Side-chain replacements in a minibinder against a Sphingomonas thermonuclease family protein

The target was a thermonuclease family protein from Sphingomonas.

Target sequence: MRVIDGDTFDIDGERVRIWGIDAPDKPEAMKRAAGRRAAAIIEQEGLTCSTSLAANVALRTGKMCPSSLTSYGRKNAQCRLNRTGEDFGNRMIREGFAVSYKRYDCGFYDELMSKAKLTRSGLWRSYPAQMAKLAELRSRSAKGRY

Starting binder sequence: MRFIRTPEARRAYRDFIRALREFLHFLRNANKPLSVPGTPGEREAVIRRDFREERRALRRFLRRFLRSLR

Modelled complex:
């Protein structure tokens, strides 16, 4: 496995993009911190990816998110940690290394991201202005979705 | 659809069809999971859990749709 950044990995020749989150890709130090944490989690706990996105959204929100039904040129995947079964996006959001990508997650990670921000977890502590900017950028495309 | 009359029933129908498409997509991919690292047993456990969740979601939206026709 090769970690590209905190939300994108190469696994067995396939590029996997973690559904519903956005990890920072700049500045480089912030990108590397998210990537290193992602790599450490995967190394310790193992990762299994499916392309099923809808069940977690439906069970947690009571709604089908439209973006979970669209085809993409890249594989958007839900991945779970092998040791615990925890959703990988869930882990990255709650540790403060990614933000909700509201265009795609239909509010799935909203509460968890708010908690990570309030507790100053991960990058919310070390790069608060940059994380706020990323979160705002990724909230702009949610309007009129679902 | 002649029997799908209300806005609520139309929304429930669309959501059910989306859930069905997602379930079929999951089935196509369940035999080829991408995994790093883990035992075959751990991988199987994750896929089995995902299947149960997909089935539960599909059932929820089917039931909601059927109720909207009453």
């Amino acid at each position: 496995m090769r970690v590209i950044d905190g939300d994108t990995f190469d696994i067995d020749g396939e590029r996997v993009r973690i559904w519903g989150i956005d990890a920072p890709d700049k500045p480089e130090a912030m990108k590397r911190a998210a990537g290193r944490r992602a790599a450490a989690i995967i190394e310790q706990e193992g990762l299994t990816c499916s392309t099923s996105l809808a069940a977690n959204v439906a069970l947690r929100t009571g709604k089908m998110c439209p973006s979970s039904l669209t085809s993409y040129g890249r594989k958007n995947a839900q991945c779970r940690l092998n040791r615990t079964g925890e959703d990988f996006g869930n882990r990255m959001i709650r540790e403060g290394f990614a933000v909700s990508y509201k265009r795609y997650d239909c509010g799935f990670y909203d509460e968890l991201m708010s908690k990570a921000k309030l507790t100053r977890s991960g990058l919310w502590r070390s790069y608060p202005a940059q994380m706020a900017k990323l979160a705002e950028l990724r909230s702009r495309s949610a309007k009129g979705r679902y | 659809m002649r029997f799908i009359r209300t806005p609520e029933a139309r929304r429930a129908y669309r959501d059910f069809i989306r859930a069905l498409r997602e379930f079929l997509h999951f089935l196509r991919n369940a035999n080829k999971p991408l995994s790093v690292p883990g035992t075959p047993g751990e991988r199987e456990a994750v896929i089995r859990r995902d299947f149960r969740e997909e089935r539960r979601a599909l059932r929820r939206f089917l039931r909601r749709f059927l109720r909207s026709l009453r």

All structures and binding effects described here were predicted from modelled interfaces, and none was measured.

The first variant had histidine in place of Asp15 and serine in place of Val46. Asp15, on the binder's first helix, had rested on the target's Met64, and Val46, on the second, on its Thr48 and Arg80. This variant was predicted to bind less tightly than the starting design, which remained the current lead. No reliable pose emerged, though serine would plausibly cover less surface than valine.

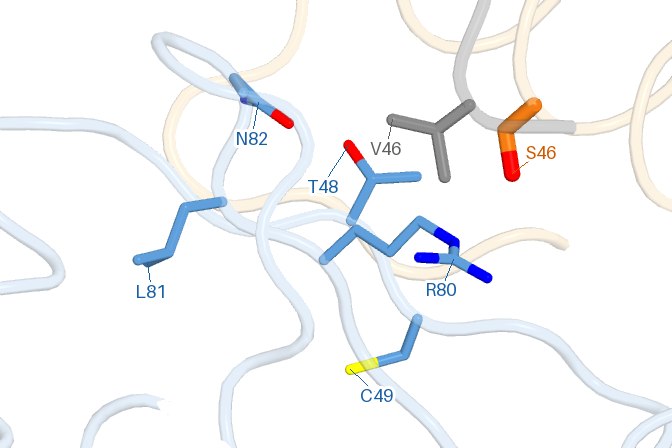
Serine in place of Val46 near target Thr48 and Arg80, with the old side chain gray, the new one orange and target residues blue. Each close-up shows one of several predicted models, with close polar atoms joined by dashes; the text follows the consensus of the predictions, so the two can differ.

Next came isoleucine in place of Ser35, tyrosine in place of Glu54 and glycine in place of Arg56. Ser35, in the binder's loop, had hydrogen-bonded to the target's Thr48 and Leu47 backbone; Glu54 had touched its Ser52 and Ala55, and Arg56 its Leu59. Following these replacements, predicted binding was reduced. The pose was uncertain, but glycine may have loosened the second helix.

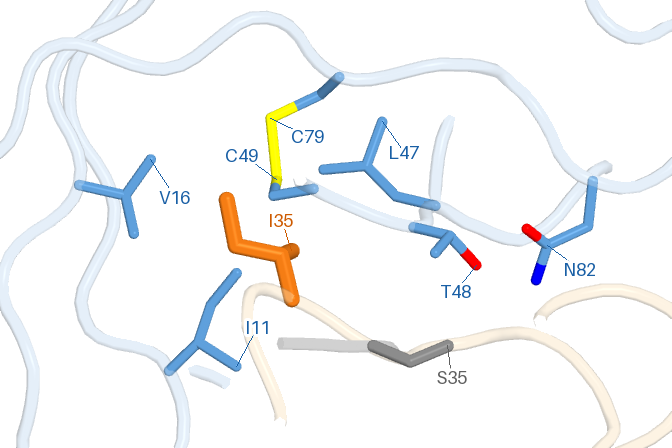
Isoleucine in place of Ser35, overlaid on the earlier pose, near target Leu47 and Thr48.

Another variant combined arginine in place of Asp15 with leucine in place of Phe26, Val46 and Phe61. Phe26 had met the target's Ser50, and Phe61 its Ala58, Lys63 and Met64; the other two contacts were as first described. The modelled association was weaker than in the current lead. Without a dependable pose, the cause remained unclear.

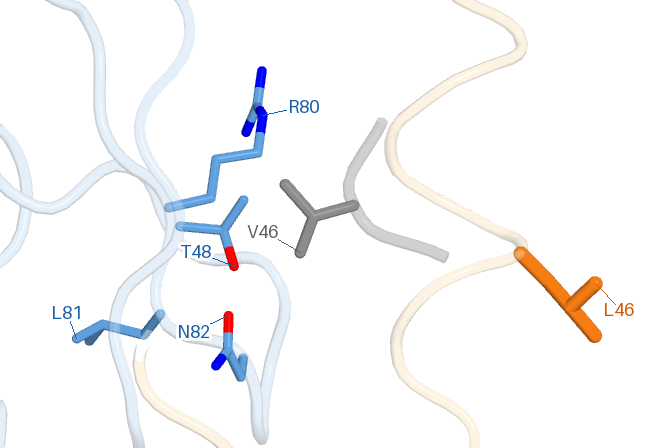
Leucine in place of Val46, overlaid on the earlier pose, near target Thr48 and Arg80.

Threonine in place of Ser35 was then combined with histidine in place of Glu54 and leucine in place of Arg60, which had lain against the target's Leu59. This variant was predicted to bind far more tightly and became the current lead. Thr35 packed against the target's Thr48 without serine's hydrogen bonds, His54 kept the Ser52 and Ala55 contacts, and Leu60 only grazed Ala58 and Leu59. Removing charges beside these uncharged target residues may have helped, although no replacement was isolated.

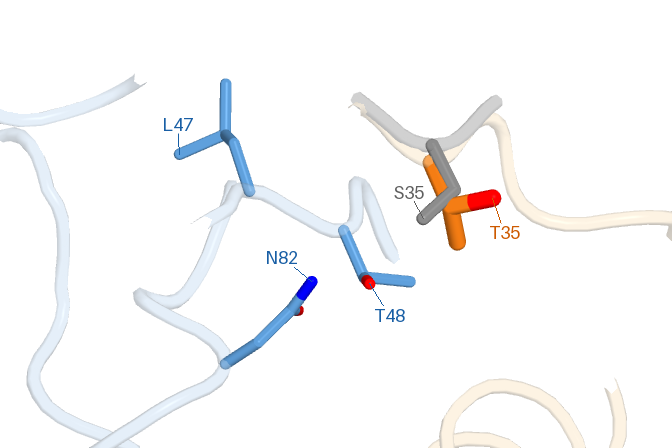
Threonine in place of Ser35, near target Leu47 and Thr48.

The following variant had leucine in place of Asp50, by then hydrogen-bonded to the target's Ser52, and aspartate in place of His54, which touched the same serine and Ala55. Predicted binding was greatly reduced. No credible pose was obtained; burying a short acidic side chain at binder position 54 was one possible cost.

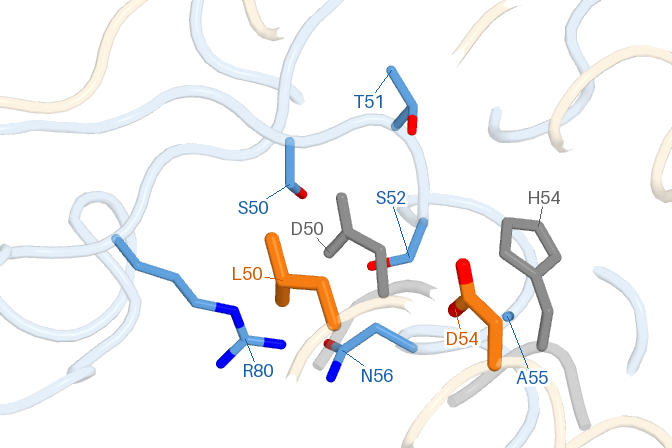
Leucine in place of Asp50 and aspartate in place of His54, overlaid on the earlier pose, near target Ser52 and Ala55.

Glutamate in place of Asp15 accompanied serine in place of Leu34, proline in place of Arg49 and isoleucine in place of Arg64. Leu34 had touched the target's Ile11 and Glu14 and paired backbones with Cys49. Arg49 had lain against the target's Arg80 and Gly85, and Arg64 had hydrogen-bonded to its Gly62 backbone. The computed association was much weaker. The pose was unresolved, but proline, lacking a backbone amide hydrogen, probably disrupted the second helix.

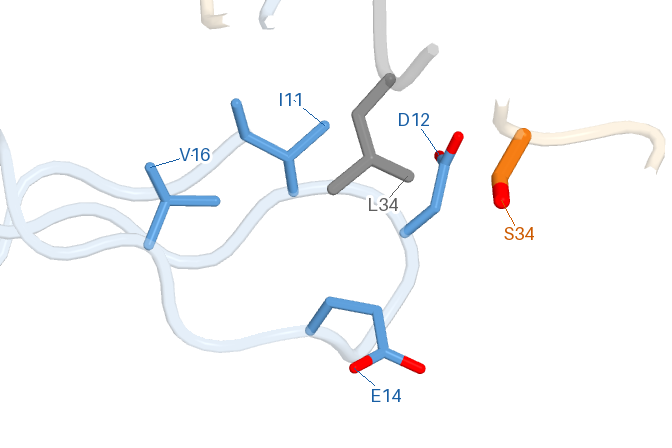
Serine in place of Leu34, overlaid on the earlier pose, near target Ile11 and Glu14.

The next variant carried aspartate in place of Arg18, which had touched the target's Met64 and Leu69, and methionine in place of Phe61, which had touched its Ala58, Lys63 and Met64. It was predicted to bind more tightly and became the current lead. Only the Ala58 contact was lost, and the binder's Asp15 gained a hydrogen bond to the target's Met64 backbone. Flexible methionine may have fitted this loop better, or the charge reversal may have suited the target's basic character.

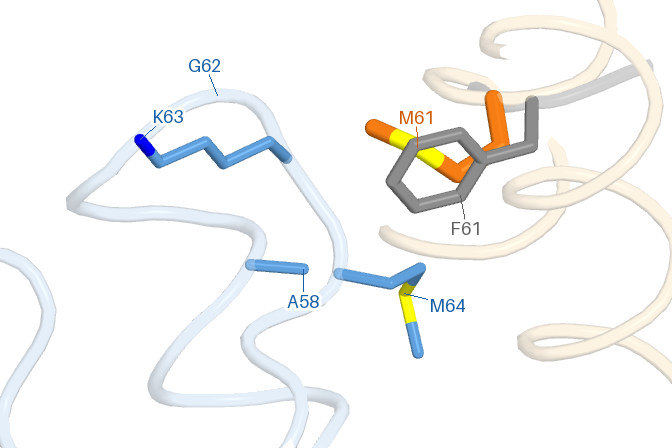
Methionine in place of Phe61, near target Lys63 and Met64.

Isoleucine in place of Leu34 was paired with glycine in place of Pro37. Leu34 had touched the target's Glu14 and paired with Cys49, while Pro37 had merely brushed its Gly46, Leu47 and Asn82. Following these replacements, predicted binding was enhanced, and both were retained. Ile34 also reached the target's Ile11, and Thr35 hydrogen-bonded to its Leu47 backbone. Isoleucine's preference for extended backbones, or glycine's flexibility, may have settled the loop against the target strand.

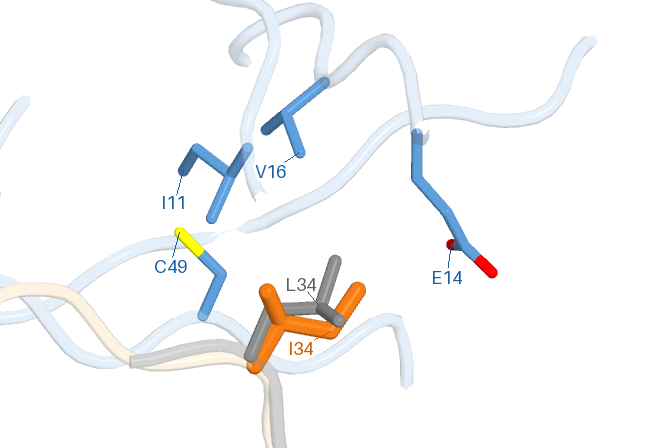
Isoleucine in place of Leu34, near target Ile11, Glu14 and Cys49.

Arginine in place of Glu44, which had no persistent target contact, came with methionine in place of Asp50, now hydrogen-bonded to the target's Ser50 and salt-bridged to Arg80. The modelled association was about as strong as in the current lead, which was kept. Arg44 stayed clear of the target, and Met50 packed against both former partners of the aspartate. Packing apparently compensated for the polar bonds.

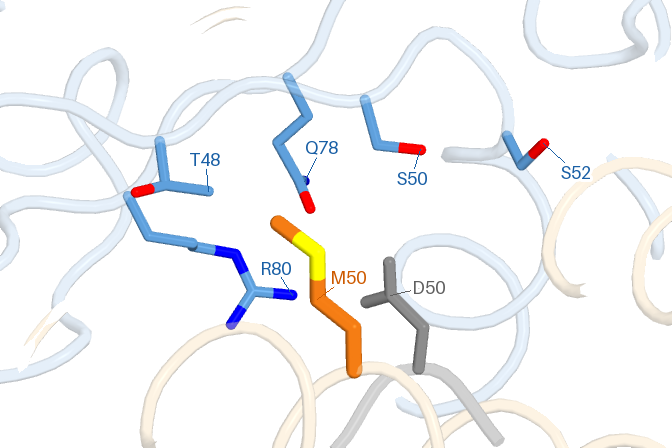
Methionine in place of Asp50, near target Ser50 and Arg80.

Isoleucine in place of Glu22 was tried with alanine in place of Val36. Glu22 had touched the target's Ala54 and Leu69 and hydrogen-bonded to Thr70; Val36 had nestled against its Met1, Ile11 and Ile42, with backbone bonds to Leu47 and Asn82. This variant was predicted to bind far less tightly. Ile22 reached the target's Tyr72 but lost Thr70, and Ala36 lost Ile42 and Asn82. Both the missing hydrogen bonds and the underfilled hydrophobic patch were plausible costs.

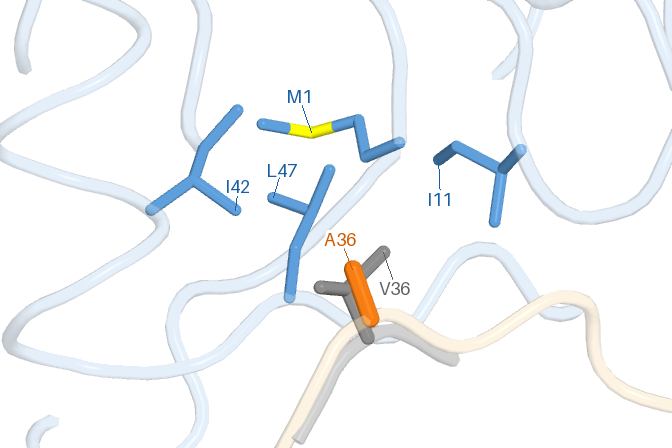
Alanine in place of Val36, near target Met1, Ile11 and Ile42.

A further variant had alanine in place of Thr35 and leucine in place of Asp50. Thr35 had hydrogen-bonded to the target's Leu47 and Thr48, and Asp50 had bonded to its Ser50 and Arg80. Predicted binding was essentially unaltered, and the current lead stood. Ala35 packed against the target's Thr48 and Leu50 against its Arg80, suggesting that these polar bonds were dispensable. This tolerance of Leu50 cast suspicion on Asp54 in the earlier pairing.

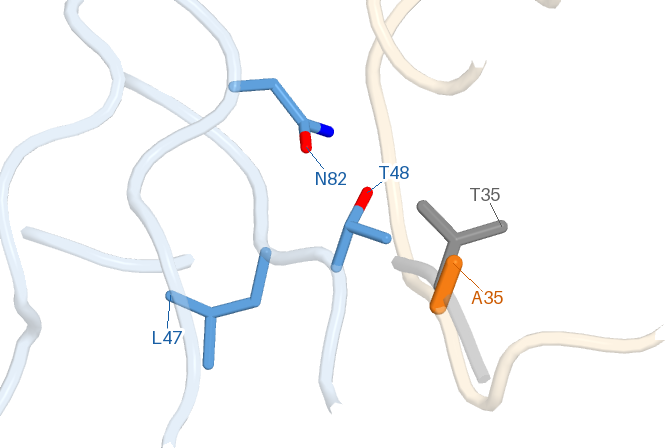
Alanine in place of Thr35, near target Leu47 and Thr48.

Leucine in place of Arg56, which lay on the target's Leu59, was combined with isoleucine in place of Leu60, which grazed its Ala58, Leu59 and Gly62. The computed association was weaker than in the current lead. Leu56 still touched the target's Leu59, and Ile60 just reached it. These small differences did not explain the decline.

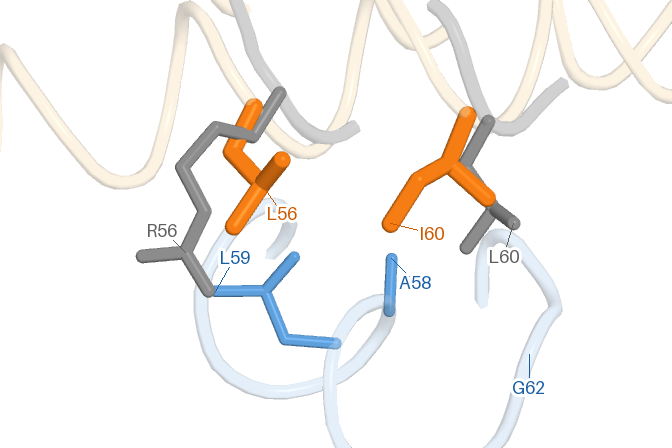
Leucine in place of Arg56 and isoleucine in place of Leu60, near target Ala58 and Leu59.

The next variant had alanine in place of Arg2, threonine in place of Ile34, glutamate in place of Pro40 and aspartate in place of Glu53. Arg2 and Pro40 had made no lasting contacts. Ile34 had touched the target's Ile11, Glu14 and Cys49, while Glu53 had met its Asn56 and Leu59 and salt-bridged to Arg80. This variant was predicted to bind more tightly and became the current lead. The loop slid along the target strand, so that Thr34 paired with the target's Thr51 and Val36 with its Cys49. Asp53 gave up the salt bridge, kept its other partners and added Ala55. The new pairing may have contributed, but the credit could not be apportioned.

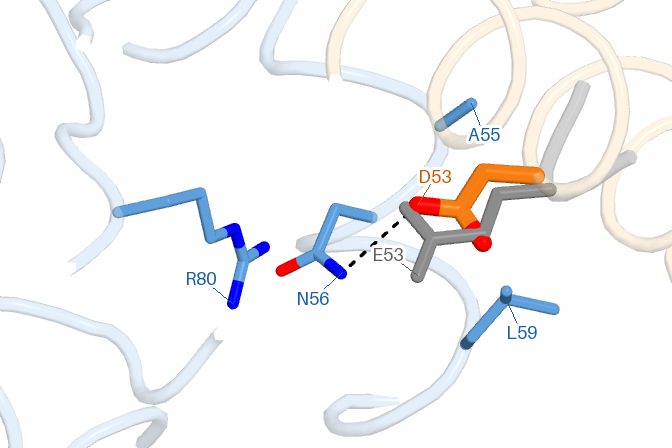
Aspartate in place of Glu53, near target Ala55, Asn56, Leu59 and Arg80.

Glutamine in place of Val36, now against the target's Ile11 and Asp12, came with asparagine in place of Asp50, which hydrogen-bonded to its Ser50. Following these replacements, predicted binding was sharply reduced. The loop slid back, setting Gln36 among the target's Met1, Ile11 and Ile42, and Asn50 bonded to its Arg80. Since position 50 had tolerated uncharged residues, a polar amide in that hydrophobic patch seemed the likelier cause.

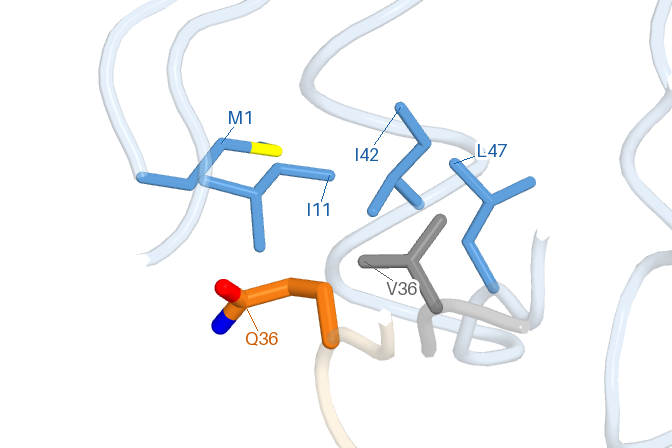
Glutamine in place of Val36 near target Met1, Ile11 and Ile42, with the old binder overlaid on the new pose.

Another variant combined phenylalanine in place of Ala19, histidine in place of Thr34, glutamine in place of Ala57 and tyrosine in place of Met61. Ala19 and Met61 had touched the target's Met64, Thr34 its Thr51, and Ala57 its Ala55. The modelled association was much weaker. The binder shifted: Phe19 met the target's Asn56, His34 its Cys49, Gln57 its Ala58 and Leu59, and Tyr61 its Ala58 and Met64. The larger side chains probably crowded a close fit.

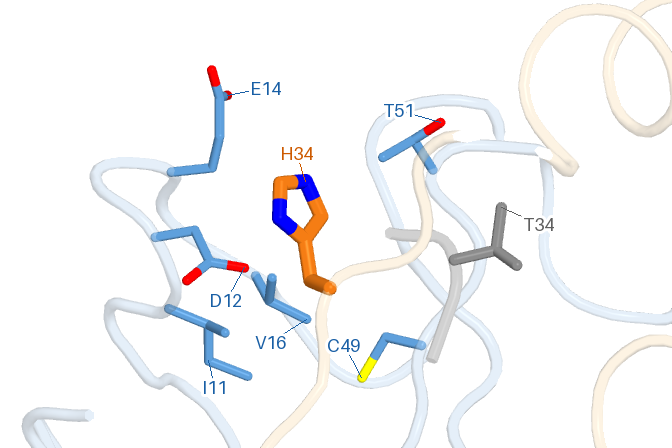
Histidine in place of Thr34 near target Ile11, Glu14, Cys49 and Thr51, with the old binder overlaid on the new pose.

Aspartate in place of Ala19, beside the target's Met64, was paired with phenylalanine in place of Arg49, which lay against the target's like-charged Arg80. This variant was predicted to bind far less tightly. No trustworthy pose emerged, but a charge against methionine could have outweighed any relief from repulsion.

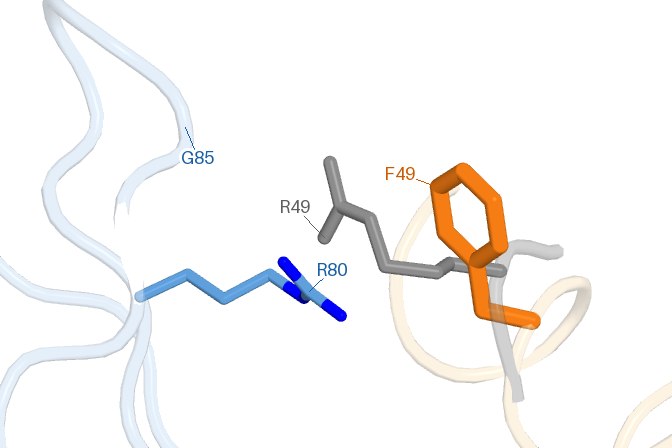
Phenylalanine in place of Arg49, near target Arg80 and Gly85.

Serine in place of Glu42, which hydrogen-bonded to the target's Asn82, accompanied lysine in place of Arg49, next to its Arg80. Predicted binding was little altered, and neither replacement was kept. Ser42 barely reached the target, while Lys49 preserved arginine's packing and charge. The loop resumed its earlier pairing, suggesting that either alignment could serve.

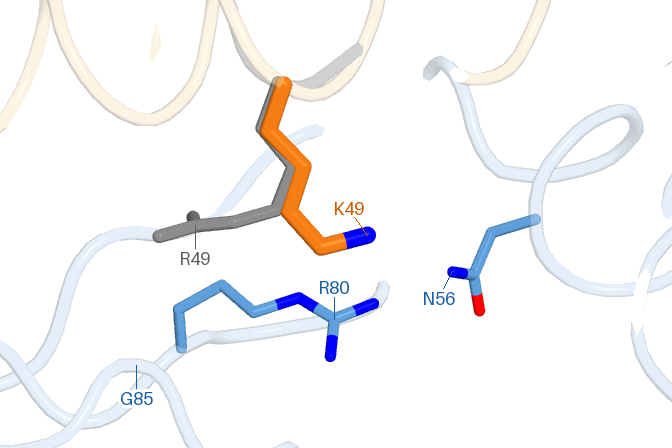
Lysine in place of Arg49, near target Asn56, Arg80 and Gly85.

Serine in place of Thr35 came with histidine in place of Glu42, valine in place of Arg56 and lysine in place of Ala57. The old residues had touched the target's Ser50, Asn82, Leu59 and Ala55, respectively. The computed association was far weaker. The pose shifted, Ser35 bonded to the target's Leu47 and Thr48, and the other three kept their neighbours, but the binder's Asp18 lost the target's Met64 and Leu69. Lysine's bulk or valine's poor fit in a helix may have been responsible.

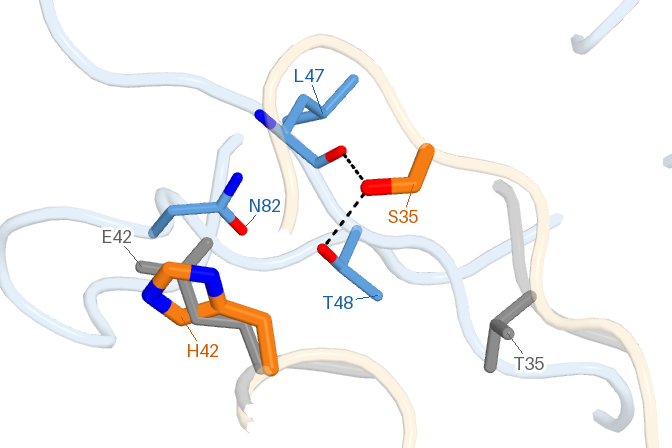
Serine in place of Thr35 and histidine in place of Glu42 near target Leu47, Thr48 and Asn82, with the old binder overlaid on the new pose.

Glutamate was then introduced in place of both His25, which touched the target's Thr70, and Asp53, which met its Ala55, Asn56 and Leu59. This variant was predicted to bind about as tightly as the current lead and was not adopted. Glu25 only skimmed the target's Thr70, and Glu53 kept the hydrogen bond to its Asn56, so either acid apparently served at position 53.

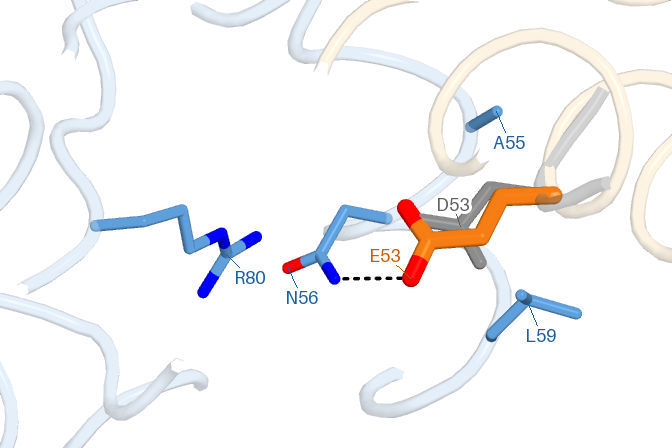
Glutamate in place of Asp53, near target Ala55, Asn56 and Leu59.

The best design overall was therefore the variant that introduced Ala2, Thr34, Glu40 and Asp53, having inherited Asp18, Thr35, Gly37, His54, Leu60 and Met61. It had a confidently modelled interface and was predicted to bind far more tightly than the starting design.

Final binder sequence: MAFIRTPEARRAYRDFIDALREFLHFLRNANKPTTVGGTEGEREAVIRRDFRDHRRALRLMLRRFLRSLR

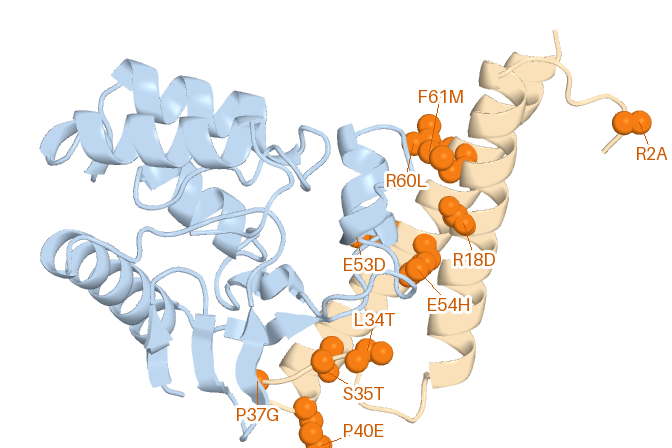
The final complex, with the target pale blue, the binder pale orange and side chains that differ from the start as orange spheres.

The predictions favored a binder whose loop paired backbones with the target around Cys49 and Thr51, with threonine or isoleucine at binder position 34 and valine at 36 against the target's Ile11. On the first helix they favored Asp15, Asp18 and a small Ala19 at the target's Met64, and Glu22 hydrogen-bonded to its Thr70. On the second they favored Val46 and a long, flexible residue at 49 against the target's Arg80, an acid at 53 for its Asn56, His54 for Ser52, Arg56 along Leu59, a small Ala57 against Ala55, and Met61 beside Met64. Binder position 50 accepted aspartate or a hydrophobic residue, and salt bridges to the target's Arg80 appeared unnecessary. The changes to avoid, each inferred from combined replacements, were bulk or charge at binder positions 19 and 57, a smaller or polar residue at 36, aspartate at 54, and proline or glycine within the contacting stretch of the second helix.